# Fitting a Helical Minibinder to a Beta Sheet

How can a helical binder grip a surface of strands and loops where small hydrophobic groups lie among charged side chains? Covering the nonpolar atoms is favorable, but any polar group that loses its water needs a new partner. Our target, a Planctomycetaceae protein annotated as "protein required for attachment to host cells", poses this problem to a three-helix binder of 70 residues.

Target sequence: MTDKVSIPDGAYILVADGTGGRLFSASAADDRLALTAVDVLEPDYEKHEGPSGSRPPEQTYDQTQEATFAKHAAEALNSMAYAGKFSDLVVIADPQTMGQMREVFNKAVTDRITCELPKTLVNLSKQELEQHLSNG

Starting binder: QRPAALTEAERAEFAEMANESFQLSREDRRRLQRIIYELLRGDPSDSERSRELRRRARRLYRELERRRRQ

Predicted structure:
Amino acid sequence: MTDKVSIPDGAYILVADGTGGRLFSASAADDRLALTAVDVLEPDYEKHEGPSGSRPPEQTYDQTQEATFAKHAAEALNSMAYAGKFSDLVVIADPQTMGQMREVFNKAVTDRITCELPKTLVNLSKQELEQHLSNG
Amino acid sequence: QRPAALTEAERAEFAEMANESFQLSREDRRRLQRIIYELLRGDPSDSERSRELRRRARRLYRELERRRRQ
């Protein structure tokens, strides 16, 4: 299967992994995809530091932060869908992050998802993302 | 005279910077995004703080991009 994705004009596109998410709006007229940065979705490490108890900070902490991010990202999209911010959503994330977000997405979001691409593309430039997702 | 909030163009600039910082290491991205977060959520009436944060974010981003390309 190729990475060609049909992106409706005006769609929101979430590109995420377990460490954060990039949110764009898309202009997709005439097979030309242009992305405009709308927001970033960040792990909430700095805001919630402290209450987690005596767990070791190494690997368990990183895994907890990633699961917390997926929940927070999905909750943000739930809120945006409820507020009518988008009618179409493309979700691009590694399979683990995607699965974690799916557990939290409400019906308003899932009804608007037009494509899920299980890939890690979060570190591409905007221009590289545009090329990757366009028909070229 | 009342200080102005970030212009629409400035908001777009820093949204883009935060978005592109995903090309940096996770640690460097967090350093930059803390500054941008304070800038976008800060007191809009404190224009001197806002200008300081804009300069810091731009300087840090350029430095981090330079090091990444090495």

All structures and binding outcomes here are predictions from computation, not measurements. Each trial makes substitutions in the template, the best binder so far, and is judged against it.

## Trial 1

What happens with N19A in helix 1 and Y37E in helix 2?

Result: The pair is expected to reduce affinity sharply and is dropped. Binder Asn19 hydrogen-bonds to target Arg22 and rests against target Phe24 and Ala37, while binder Tyr37 has no stable contact. Alanine removes the amide, a plausible cost, but the variant cannot be placed reliably, and either substitution could be responsible.

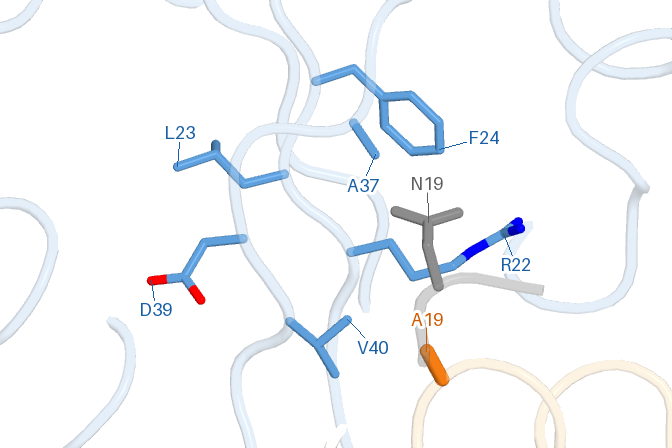
N19A near target Arg22, Phe24 and Ala37, with the old side chain gray, the new one orange and target residues blue. Only one of the repeated predictions is pictured each time, with dashes for its possible hydrogen bonds; some don't hold up in repeat predictions, and the text doesn't count them.

## Trial 2

How does the template respond to A15P, R26Y, R30L and Y37F?

Result: This set is expected to reduce affinity greatly, so the template stands. In helix 2, Arg26 and Arg30 originally touch target Thr19 and Tyr45, respectively; the variant yields no dependable complex. Proline lacks a backbone hydrogen-bond donor and may distort helix 1, though its effect is not isolated.

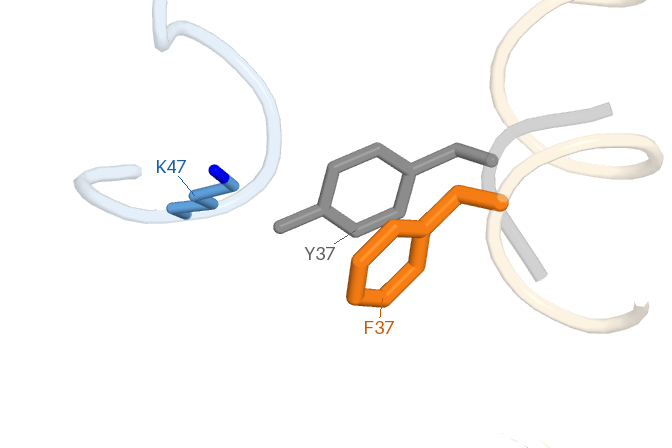
Y37F near target Lys47, with the variant overlaid on the template's pose.

## Trial 3

Suppose we combine A15V, N19L, R26S and Q33D. What follows?

Result: We discard the combination, which is expected to reduce affinity steeply. No binding arrangement emerges with confidence. Leucine is about the size of binder Asn19 but cannot reproduce its side-chain hydrogen bond to target Arg22. Binder Asp33 might also repel target Glu42, which the original glutamine touches.

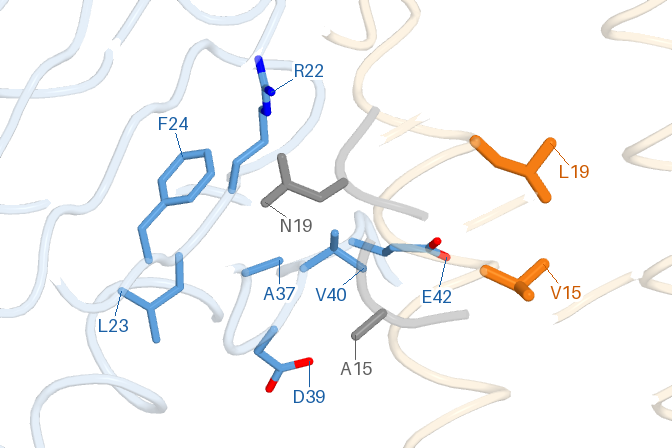
N19L and A15V overlaid on the template's pose, near target Arg22, Phe24 and Ala37.

## Trial 4

What about N19Y with R29K, R30K and Q33I?

Result: These are expected to reduce affinity severely, and none is kept. Binder Arg29 normally hydrogen-bonds to target Thr19, including its backbone. Lysine preserves the charge but changes the donor geometry, while tyrosine may be too bulky at binder position 19. Without a trustworthy complex, both explanations remain tentative.

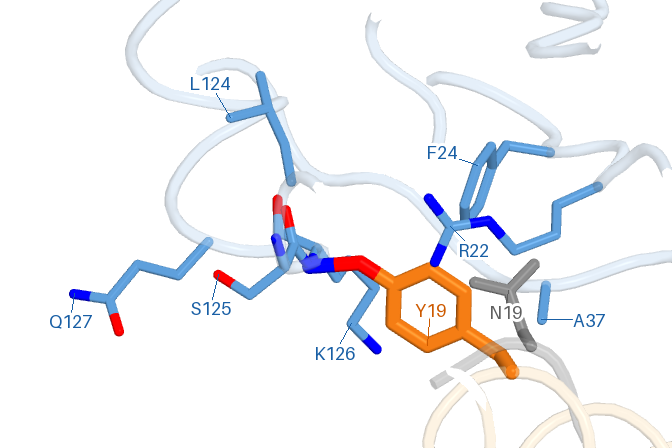
N19Y with target Arg22, Phe24, Ala37 and Leu124 through Gln127.

## Trial 5

Where do E16F, R30L and Y37E take us?

Result: Affinity is expected to stay about the same, and the template is retained. On helix 1, Phe16 replaces a salt bridge to target Lys126 with packing. Binder Leu30 still meets target Tyr45, and binder Glu37 grazes target Glu42. Elsewhere, binder Glu20 gains contact with target Ser125 and Lys126, while binder Arg29 loses its bond to the target Thr19 backbone. Gains and losses may cancel.

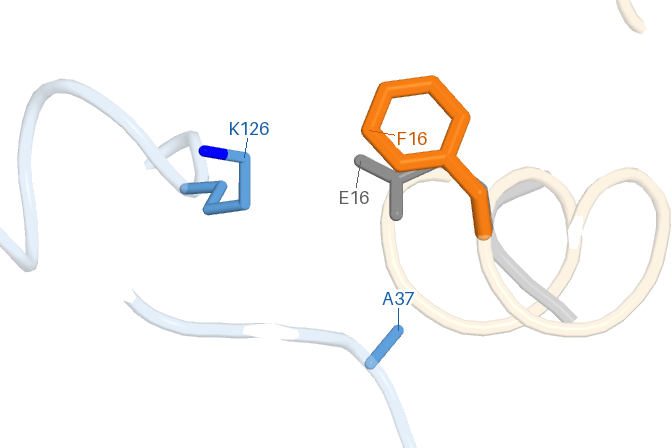
E16F beside target Ala37 and Lys126.

## Trial 6

What do you predict for A15I, N19Q and R67K?

Result: The trio is expected to enhance affinity and becomes the template. Where binder Ala15 only brushes target Ala37, isoleucine lies along Ala37, Val38 and Asp39 of that strand. Binder Gln19 keeps a hydrogen bond to target Arg22, reaches target Val40, and bonds to the backbone of target Leu23 and Asp39.

Glutamine's extra methylene probably brings its amide within reach of those backbone groups, while isoleucine covers more surface. We cannot divide the credit between them. Lys67, on helix 3, makes no lasting contact, and binder Arg29 gives up its bond to the target backbone.

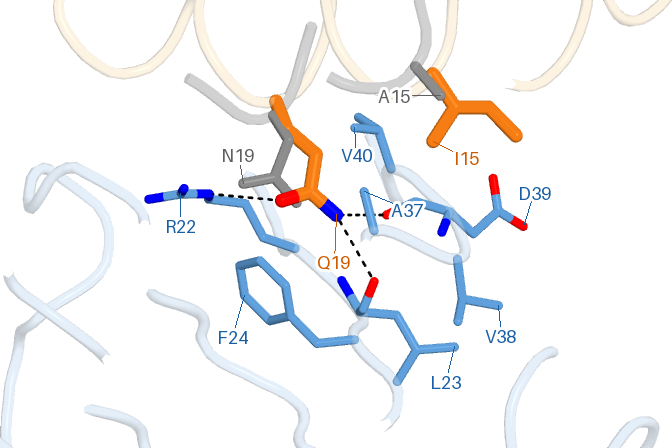
N19Q and A15I with target Arg22 through Phe24 and Ala37 through Val40.

## Trial 7

How do Q19K, F22W and R26K compare?

Result: They are expected to reduce affinity and are set aside. In the template, helix 1 lays Phe22 against target Gly20, Gly21, Arg22, Val40 and Val122. The variant docks differently, with binder Trp22 meeting target Arg22 and Asn123 through Ser125. Binder Lys19 loses the glutamine's hydrogen bonds, and a new salt bridge from binder Lys26 to target Glu66 apparently fails to compensate.

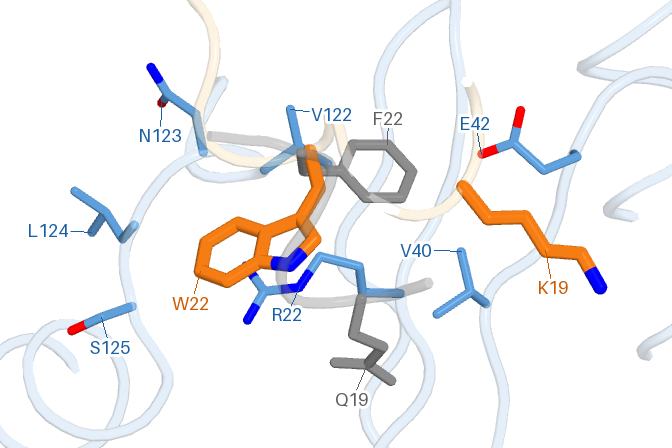
F22W and Q19K among target Arg22, Val40, Glu42 and Val122 through Ser125.

## Trial 8

What comes of I15K, E16M, Q23E and R26K?

Result: Together they are expected to reduce affinity drastically, leaving the template in place. Methionine cannot form binder Glu16's salt bridge to target Lys126, and lysine puts a charge where binder Ile15 covers the strand. Since trial 5 tolerates losing that bridge, the other substitutions may matter more, but the variant's placement is too uncertain to tell.

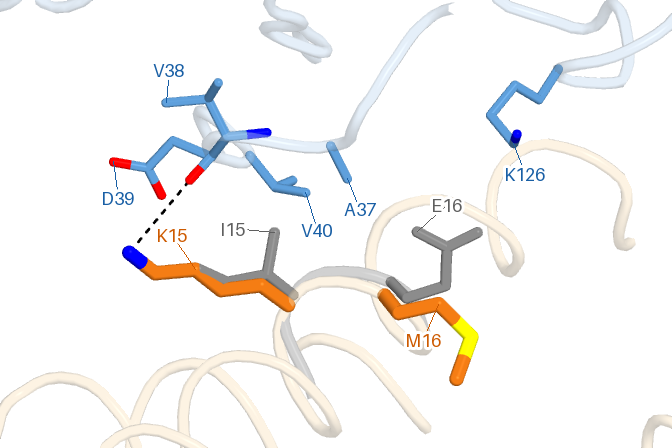
I15K and E16M near target Ala37 through Val40 and Lys126.

## Trial 9

Now consider F22Q, Q23S and R29H. How do they fare?

Result: This variant is expected to reduce affinity strongly and is rejected. Binder Gln22 touches only target Arg22, while binder Ser23 and His29 lose their predecessors' contacts with target Ser125 and Thr19. The binder shifts, and its Gln19 no longer bonds to target Arg22 or Leu23. Glycines leave the target backbone accessible to a flat ring, so removing phenylalanine may unseat helix 1, despite new packing from helix 2.

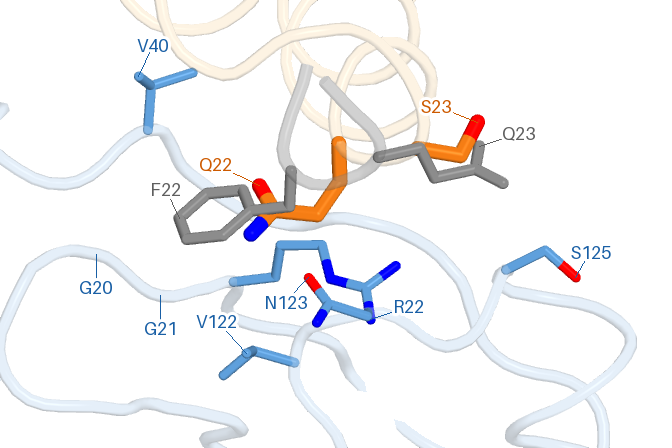
F22Q and Q23S with target Gly20, Gly21, Arg22, Val122 and Ser125.

## Trial 10

What is the effect of I15T and Q33N?

Result: The two are expected to reduce affinity, so neither is adopted. Binder Thr15 keeps target Ala37 but loses target Val38 and Asp39. Binder position 33 makes only glancing contacts before and after, which suggests that the smaller, more polar threonine is the main cost. Binder Arg29 gains a bond to the target Thr19 backbone and a salt bridge to target Glu42, without rescuing the design.

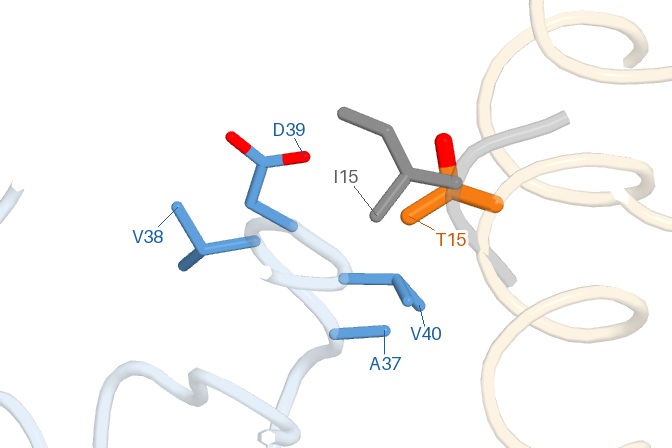
I15T beside target Ala37, Val38, Asp39 and Val40.

## Trial 11

What if we introduce Q19W, F22M, R29N and Q33I?

Result: Doing so is expected to reduce affinity by a wide margin; we keep the template. The binder loses both the amide that bonds to the target's strands and the phenyl ring over its glycines. That could explain the outcome, although there is no reliable complex to inspect.

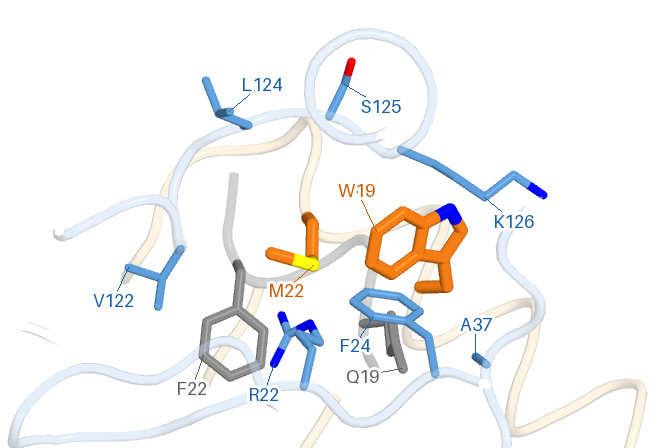
Q19W and F22M near target Arg22, Phe24, Ala37 and Val122.

## Trial 12

How would you judge Q19M, Q33K and R34L?

Result: They are expected to reduce affinity heavily and go no further. Methionine resembles glutamine in length, yet cannot replace its hydrogen bonds. On helix 2, Arg34 contacts target Tyr45 in the template, so replacing it may contribute too. Where this variant would sit is unresolved.

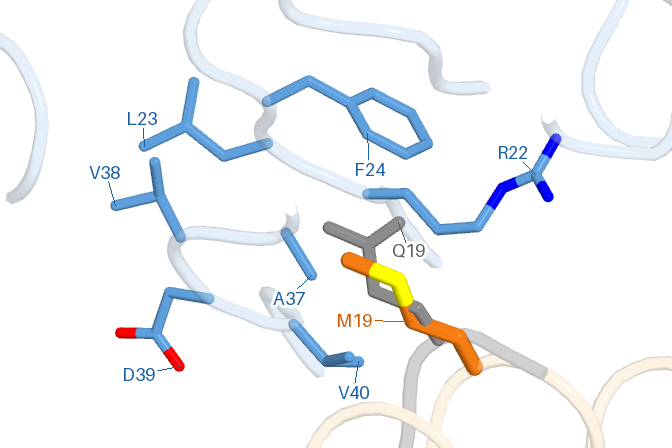
Q19M with target Arg22, Leu23, Phe24 and Asp39.

## Trial 13

What do E8A and Y37F do together?

Result: This pair is expected to enhance affinity, and both enter the template. Binder Tyr37 only skims target Tyr45, whereas phenylalanine settles against target Val40 and Glu42. Removing the hydroxyl may make the ring easier to bury against valine and the carbon portion of glutamate. Position 8 on helix 1 has no persistent contact in either form, making Y37F the likelier contributor. Its presence in trial 2 shows why a rejected set does not condemn every member.

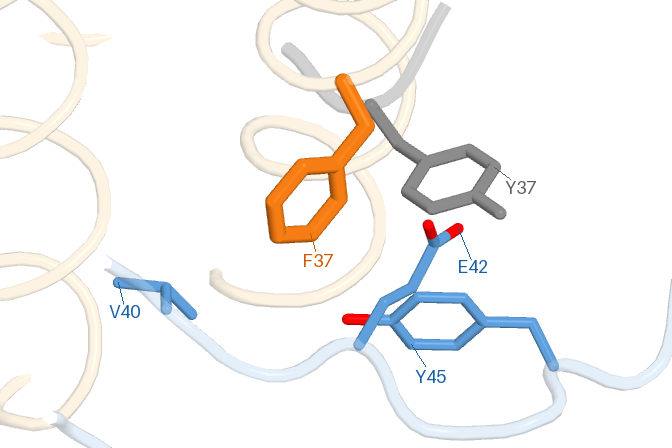
Y37F near target Val40, Glu42 and Tyr45.

## Trial 14

And M17K with Q23T, both in helix 1?

Result: Predicted affinity is essentially unchanged, so the template stays. Binder Thr23 meets target Ser125 as glutamine does, suggesting that a shorter polar side chain suffices. Neither methionine nor lysine at binder position 17 steadily engages the target.

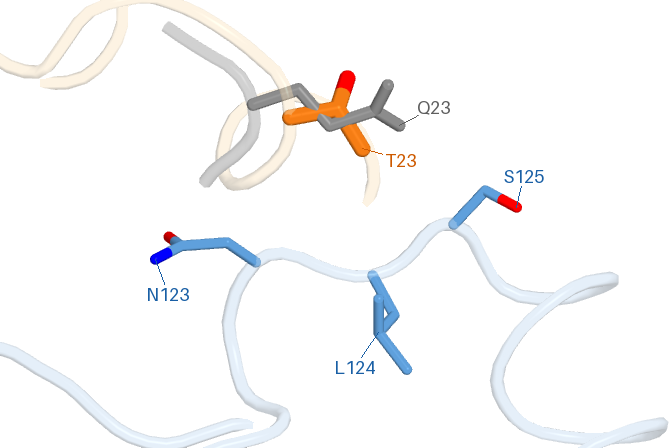
Q23T beside target Asn123, Leu124 and Ser125.

## Trial 15

What should we expect from Q1P and R2P in the binder's opening loop?

Result: The prolines are expected to leave affinity about level and are not carried forward. Proline restricts backbone motion, but neither position holds a target contact before or after, which probably explains the indifference.

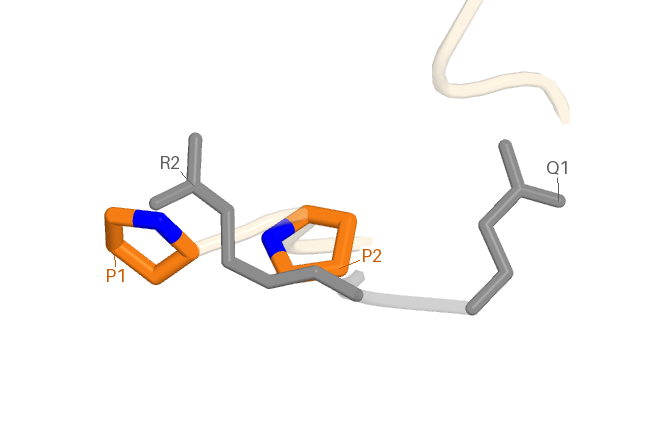
Q1P and R2P, with the old binder overlaid on the new pose and no target residue near enough to draw.

## Trial 16

How does the binder fare with I15Y, E16K, Q19L and R41Y?

Result: The set is expected to reduce affinity sharply and is abandoned. In the template, binder Glu16 and Arg41 form salt bridges with target Lys126 and Glu42, respectively. The substitutions remove both charge pairings, delete binder Gln19's amide and enlarge binder position 15. No convincing complex remains, and we cannot single out a cause.

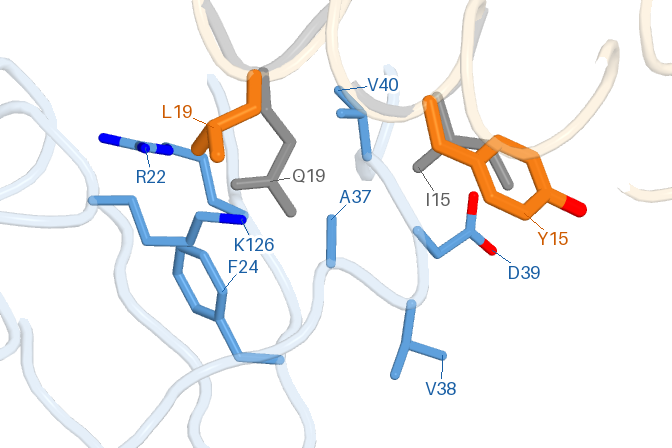
Q19L and I15Y overlaid on the template's pose, near target Arg22, Phe24 and Ala37 through Val40.

## Trial 17

What happens when F22Q is paired with R34D?

Result: The pairing is expected to reduce affinity greatly, and the template holds. Binder Gln22 retains only target Arg22, and binder Asp34 loses the arginine's contact with target Tyr45. Binder Ile15 also parts from target Ala37. As in trial 9, binder Gln19 loses its hydrogen bond to target Arg22, suggesting that the phenyl ring helps position its neighbors.

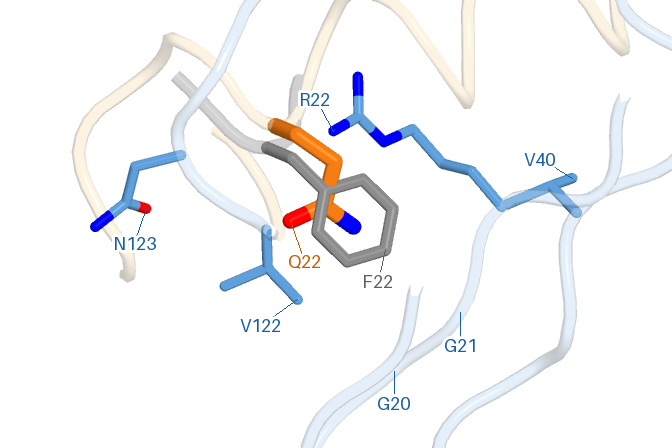
F22Q among target Gly20, Gly21, Arg22, Val40 and Val122.

## Trial 18

Where do R2P, Q23T, E38P and R49E lead?

Result: They are expected to enhance affinity and join the template. Binder Thr23 still touches target Ser125, while binder positions 2, 38 (helix 2) and 49 (helix 3) have no stable contacts before or after. Binder Ile15, Gln19 and Arg26 actually lose packing against target Ala37, Val40 and Thr19, respectively. The contacts do not explain this gain.

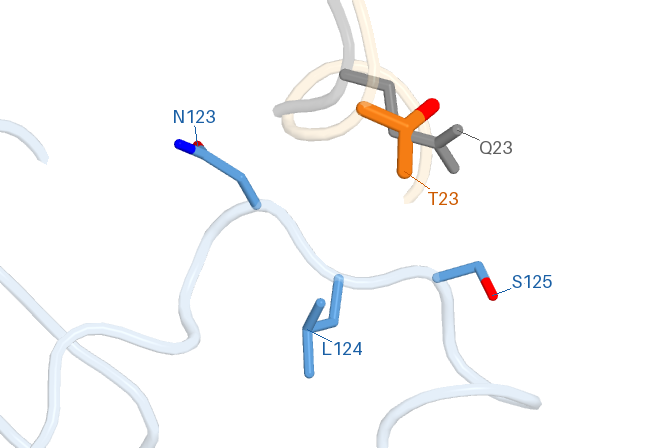
Q23T with target Asn123, Leu124 and Ser125.

## What does this target want?

The best design comes from trial 18. It carries R2P, E8A, A15I, N19Q, Q23T, Y37F, E38P, R49E and R67K, which together are expected to enhance affinity greatly over the start.

Final binder: QPPAALTAAERAEFIEMAQESFTLSREDRRRLQRIIFPLLRGDPSDSEESRELRRRARRLYRELERKRRQ

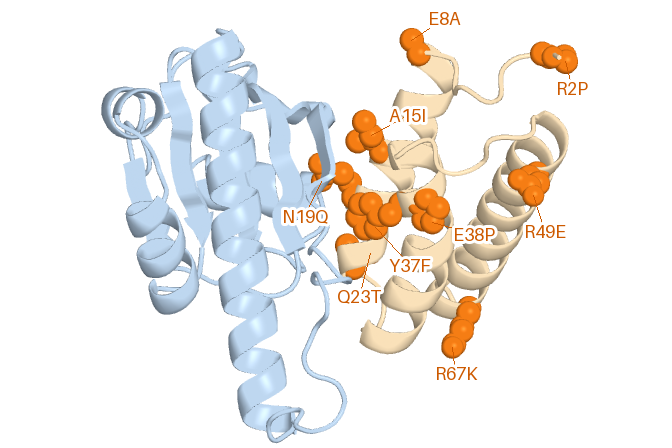
The final complex, with the target pale blue, the binder pale orange and side chains that differ from the start as orange spheres.

The predictions favor an interface centered on helix 1. Binder position 15 suits a branched hydrophobic side chain, isoleucine, along target Val38 and Asp39. Binder position 19 suits glutamine, whose amide reaches target Arg22 and the backbone of target Leu23 and Asp39. Binder position 22 suits phenylalanine, against target Gly20, Arg22 and Val122.

On helix 2, the favored design lays Phe37 over target Val40, Leu41 and Glu42, and pairs binder Arg41 with that glutamate. Other positions appear more forgiving: binder position 23 accepts glutamine or threonine, and binder Glu16's salt bridge to target Lys126 can give way to packing in one combination.

The predictions argue against lysine or threonine at binder position 15, removing the amide at 19, or replacing the phenylalanine at 22, although each warning comes from substitutions made alongside others. Overall, they favor close-fitting hydrophobic side chains flanking an amide long enough to reach the target's backbone.